Target, a SnoaL-like domain-containing protein: MNTRDVVNRYYELANRGEWNAWTDLFAEDQVMQEQLAGRVEGRETLRSMMAGFPDMYAEFHNVPQHVVVDGEQAAVVSRITARTHGGDTITAEVANYFRIVDGRIRYMANFHDTAPFAVLSGA

Starting design, an 89-residue helical minibinder: SEKEKRVKELLQELRRVVKRRGEAGDATEREQDEVNKFLFQFIGFYNGLKKTYSPEELIAFLEKLIRKAREGVSAAELHRIAQEFYDAR

The site on the target includes a strand from A37 to V40 and helical residues between T45 and M56, along with L36, H85 and the chain's end, L120 to A123. Every structure and every effect on binding described here is computed, not measured. Each trial edits the reference, meaning the best binder so far, which at first is the starting design.

## Trial 1: L11K

Q: What does L11K, in the binder's helix 1, do?

A: Predicted affinity falls. Neither design has a reliable placement on the target, so contacts cannot explain the drop. A charge in place of leucine may disturb the binder's own packing.

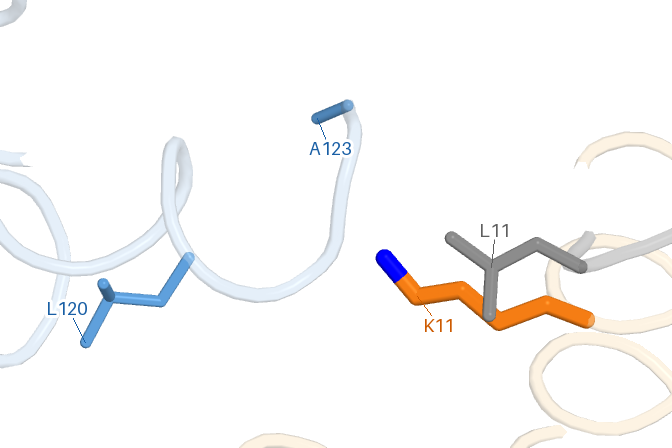
L11K, with the old side chain in gray, the new one in orange, and target L120 and A123 in blue. Each close-up shows one of several predicted models, with close polar atoms joined by dashes; the text counts only contacts that most of the models share.

## Trial 2: F45K

Q: How does F45K, in helix 2, compare with the reference?

A: It falls behind in predicted affinity. The binding mode is still uncertain, though trading an aromatic ring for a charged chain plausibly removes useful hydrophobic surface.

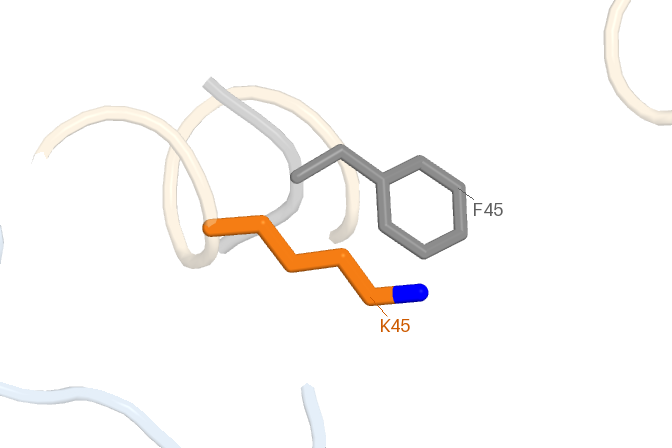
F45K, with the old binder laid onto the new pose and no target residue close enough to draw.

## Trial 3: K37Q

Q: K37Q removes a charge from helix 2. What follows?

A: Predicted affinity rises, and this variant becomes the reference. The binder now has a defined pose, with Q37 packing against target A37 and hydrogen-bonding to the backbone of target A37 and R39. Unlike lysine, glutamine can both donate and accept hydrogen bonds, which probably suits an exposed strand.

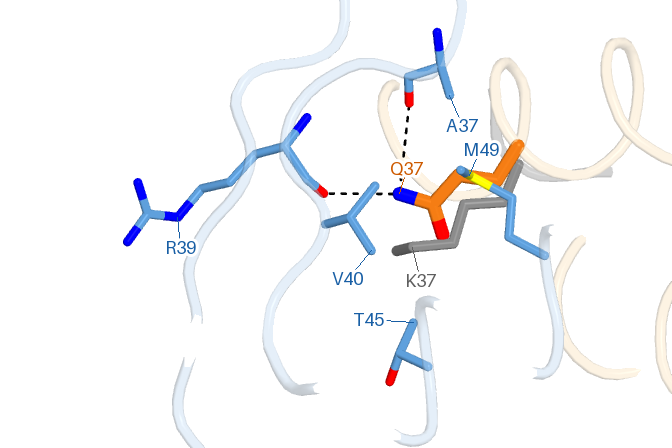
K37Q beside target A37, R39, V40, T45 and M49.

## Trial 4: Q83I

Q: What is the effect of Q83I in helix 4?

A: Predicted affinity falls sharply. Q83 only grazes target S48 and A51, yet with isoleucine the pose becomes uncertain. Such light contacts explain little, but a branched, nonpolar side chain may fit poorly here.

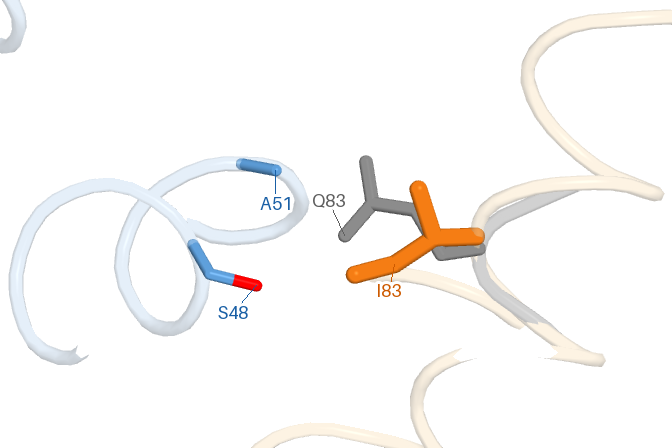
Q83I with target S48 and A51.

## Trial 5: N36K

Q: N36K adds a charge to helix 2. How does it fare?

A: A large rise in predicted affinity makes N36K/K37Q the reference. Both asparagine and lysine rest against target A37, and the gains appear elsewhere: binder D33 meets target G38, and binder H79 hydrogen-bonds to the backbone of target S48. Lysine favors helices more than asparagine does, so it may steady helix 2 and help seat the whole binder.

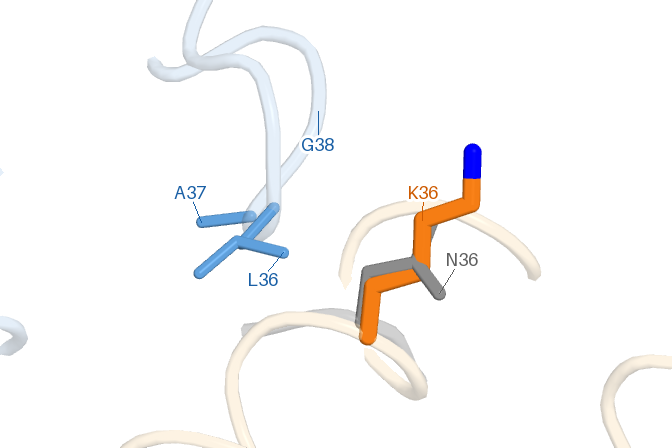
N36K near target L36, A37 and G38.

## Trial 6: G48H

Q: What happens when G48H places a ring on helix 2?

A: Predicted affinity falls steeply. Histidine, like glycine, just brushes target D55. Binder F40 gains packing with target A37 and M49, but binder D33 leaves target G38, and binder Q37 loses its hydrogen bond and packing with target A37. The added bulk seems to shift the helix, loosening its hold on the strand.

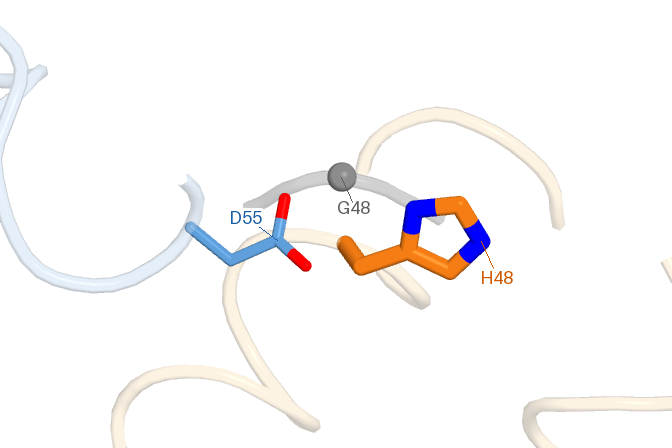
G48H and target D55.

## Trial 7: Q83R

Q: How does helix 4 respond to Q83R?

A: There is a large fall in predicted affinity. In this reference, Q83 hydrogen-bonds to target S48 and lies against target A51, whereas the arginine variant cannot be placed reliably. Together with Q83I, this suggests a preference for a neutral, polar side chain of moderate size.

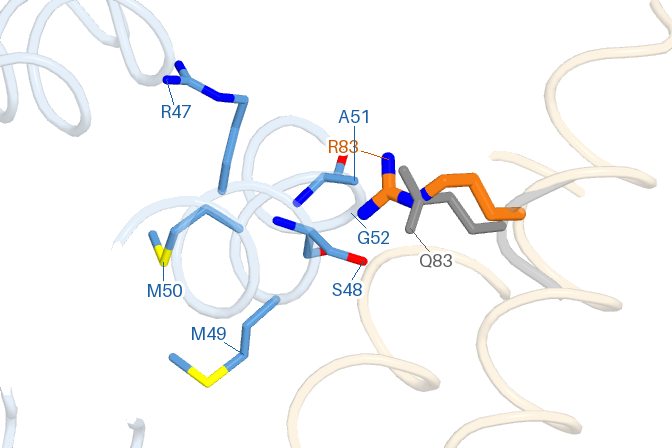
Q83R laid onto the reference pose, with target residues R47 through G52.

## Trial 8: Q37M

Q: Q37M swaps an amide for a thioether in helix 2. What results?

A: Predicted affinity falls far below the reference. Methionine packs against target M49 but cannot reproduce glutamine's hydrogen bonds to the backbone of target A37 and R39. Binder R15 also loses its packing with target S121. Since glutamine outdoes both lysine and methionine, its amide appears to matter more than its length.

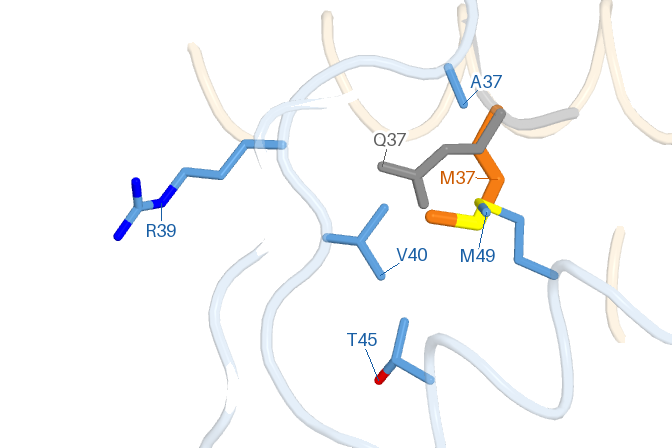
Q37M among target A37, R39, V40, T45 and M49.

## Trial 9: N47H

Q: What does N47H do in helix 2?

A: Predicted affinity holds about level, and the reference stays. Histidine keeps the packing with target D55 and H85 but gives up asparagine's hydrogen bonds to the backbone of target D55 and M56. New contact between binder I43 and target M56 may offset that loss.

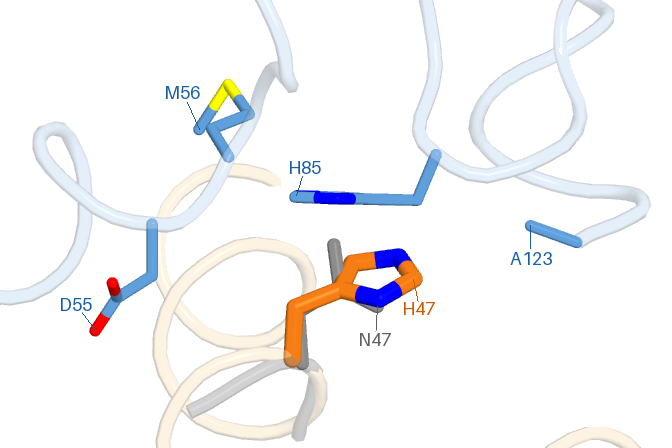
N47H with target D55, M56, H85 and A123.

## Trial 10: F45N

Q: Where does F45N, in helix 2, leave the design?

A: Its predicted affinity falls heavily. F45 covers target A51 and G52, and with asparagine the binder has no dependable pose. Those small target residues probably offer a flat patch that suits a hydrophobic ring better than either asparagine or lysine.

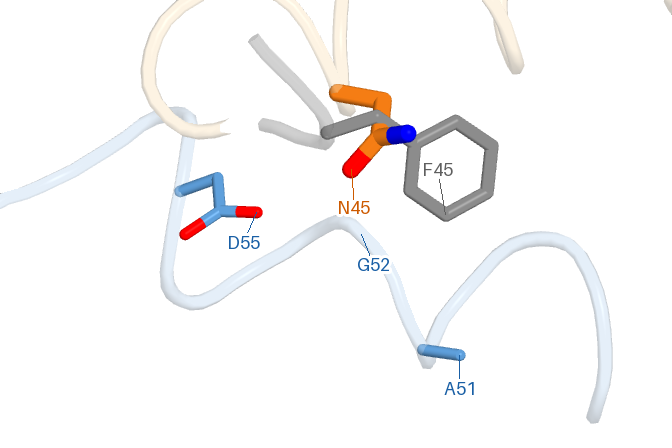
F45N beside target A51, G52 and D55.

## Trial 11: K36S

Q: K36S shortens a side chain on helix 2. What is the result?

A: Predicted affinity falls. Serine still touches target A37, as lysine does, so the contacts give no clear reason. Serine and asparagine are both shorter and less helix-favoring than lysine, and either property could explain why they trail it.

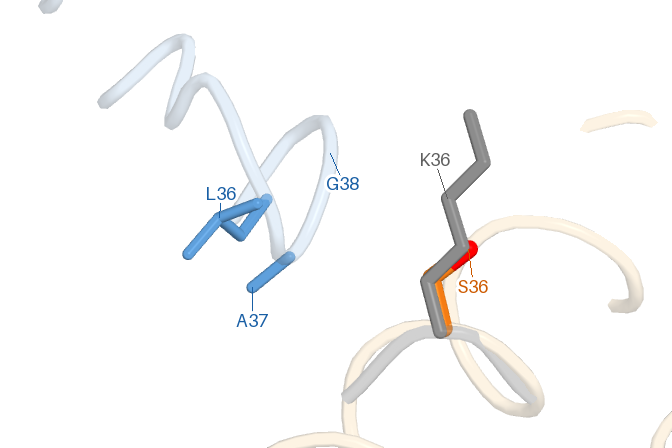
K36S next to target L36, A37 and G38.

## Trial 12: K51T

Q: What comes of K51T, late in helix 2?

A: A sharp fall in predicted affinity follows. K51 forms a salt bridge with target D55, while the short, neutral threonine makes no lasting target contact. Binder Q83 also loses target S48 and A51, and binder Y86 loses target G52. The charge pair may therefore help hold helix 4 in position too.

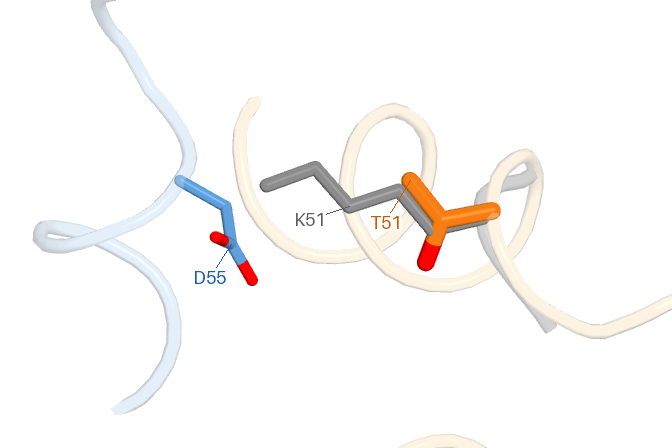
K51T with target D55.

## Trial 13: Y46N

Q: How does the design fare with Y46N in helix 2?

A: Predicted affinity falls a long way. Y46 has no persistent contact with the target, yet replacing it leaves the pose unresolved. Direct contacts do not account for this. The ring may instead support the binder's fold.

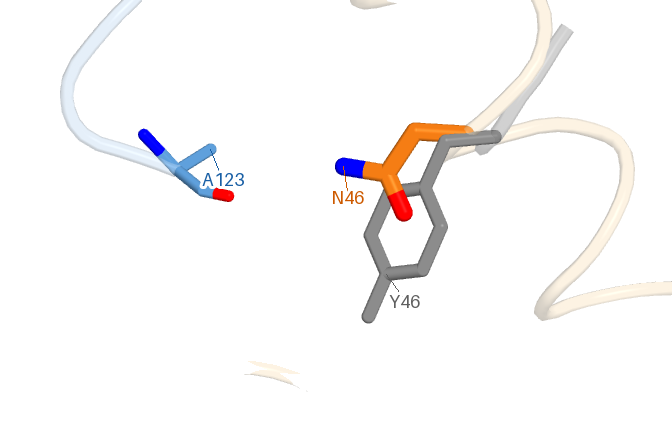
Y46N laid onto the reference pose, with target A123.

## Trial 14: H79Y

Q: H79Y exchanges one ring for another in helix 4. What changes?

A: Predicted affinity falls. H79 hydrogen-bonds to both the backbone and side chain of target S48. Tyrosine packs against target S48 and M49 and bonds to their backbones, but the side-chain bond disappears, as does binder Q41's bond to the target M49 backbone. The larger ring may crowd this area, so its new contacts bring no net gain.

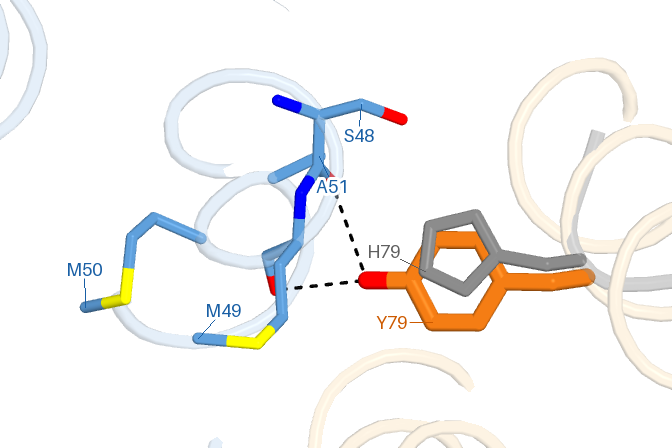
H79Y alongside target S48, M49, M50 and A51.

## Trial 15: R15F

Q: What effect does R15F have in helix 1?

A: The fall in predicted affinity is large. Both side chains pack against target S121, but only arginine hydrogen-bonds to its backbone. Binder D33's packing with target G38 and binder H79's bond to the target S48 backbone also go. Arginine may act as a tether that helps orient the binder.

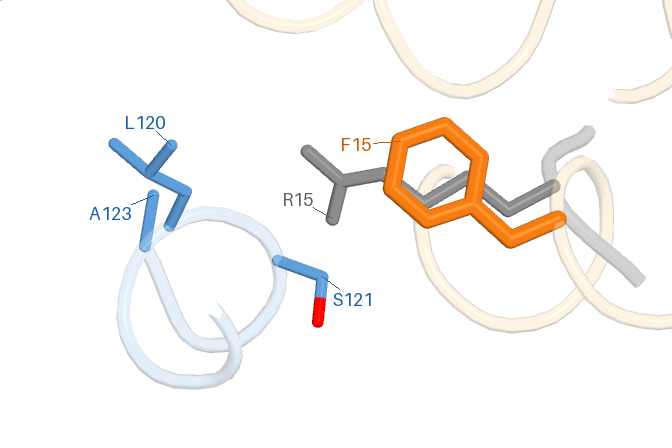
R15F near target L120, S121 and A123.

## Trial 16: R89K

Q: How does R89K, in the binder's terminal loop, compare?

A: Predicted affinity is essentially unchanged, so the reference keeps R89. Arginine's salt bridge with target D55 dwindles to a glancing contact, while binder F40 and I43 gain packing with target M49 and M56, respectively. Those gains may compensate, or a salt bridge from a chain end may simply contribute little.

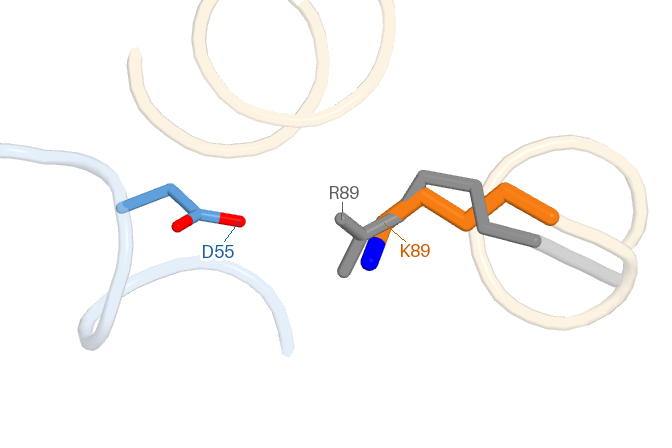
R89K and target D55.

## Trial 17: Q41A

Q: Q41A trims a helix 2 side chain to a methyl group. What happens?

A: Predicted affinity rises strongly, and the edit joins the reference. Alanine still packs against target M49, although glutamine's hydrogen bond to that residue's backbone is gone, as is binder H79's bond to the target S48 side chain. In exchange, binder Q37, F40 and I43 gain packing with target V40, M49 and M56, respectively. A small, helix-favoring residue probably lets helix 2 settle closer to this hydrophobic surface.

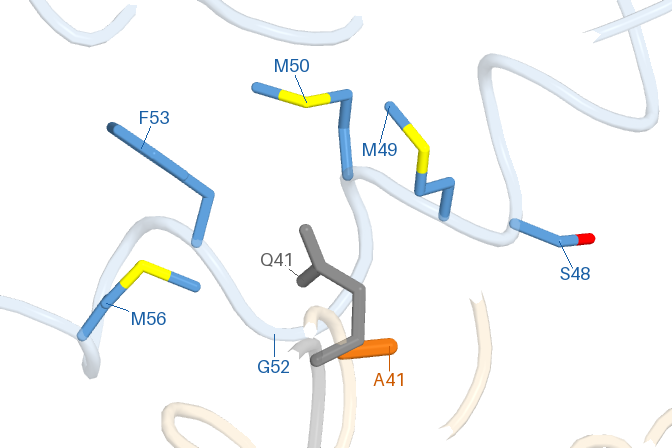
Q41A with target S48, M49, M50, G52, F53 and M56.

## What the target wants

The best design is N36K/K37Q/Q41A, with a confidently modelled interface and predicted affinity far above that of the start.

Its sequence: SEKEKRVKELLQELRRVVKRRGEAGDATEREQDEVKQFLFAFIGFYNGLKKTYSPEELIAFLEKLIRKAREGVSAAELHRIAQEFYDAR

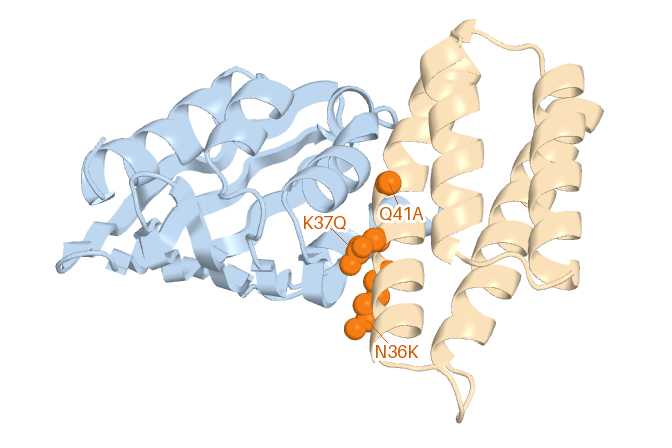
The final complex, with the target in pale blue, the binder in pale orange and the side chains of N36K/K37Q/Q41A as orange spheres.

The predictions favor an interface carried by binder helix 2, hydrophobic in the middle and polar at both ends. In the middle, binder F40 contacts target L36, M49, M50, F53 and M56, binder I43 meets target M56 and L120, and binder F45 covers target A51 and G52. Among these larger residues, a small alanine is preferred at position 41.

At one end of the helix, the favored choices are an amide at 37, which bonds to the target's strand backbone, and lysine at 36. At the other, a long, positive side chain at 51 pairs with target D55. Support from the other helices comes from binder R15 at target S121, binder H79 at target S48 and binder Q83 at target A51. The binder tolerates histidine at 47 and lysine at 89.

The predictions argue against added bulk at binder positions 48 and 79, isoleucine or arginine at 83, and nonpolar replacements at 15 and 37. They also favor keeping binder L11, F45 and Y46, the last of which shows that a residue can matter without steadily touching the target.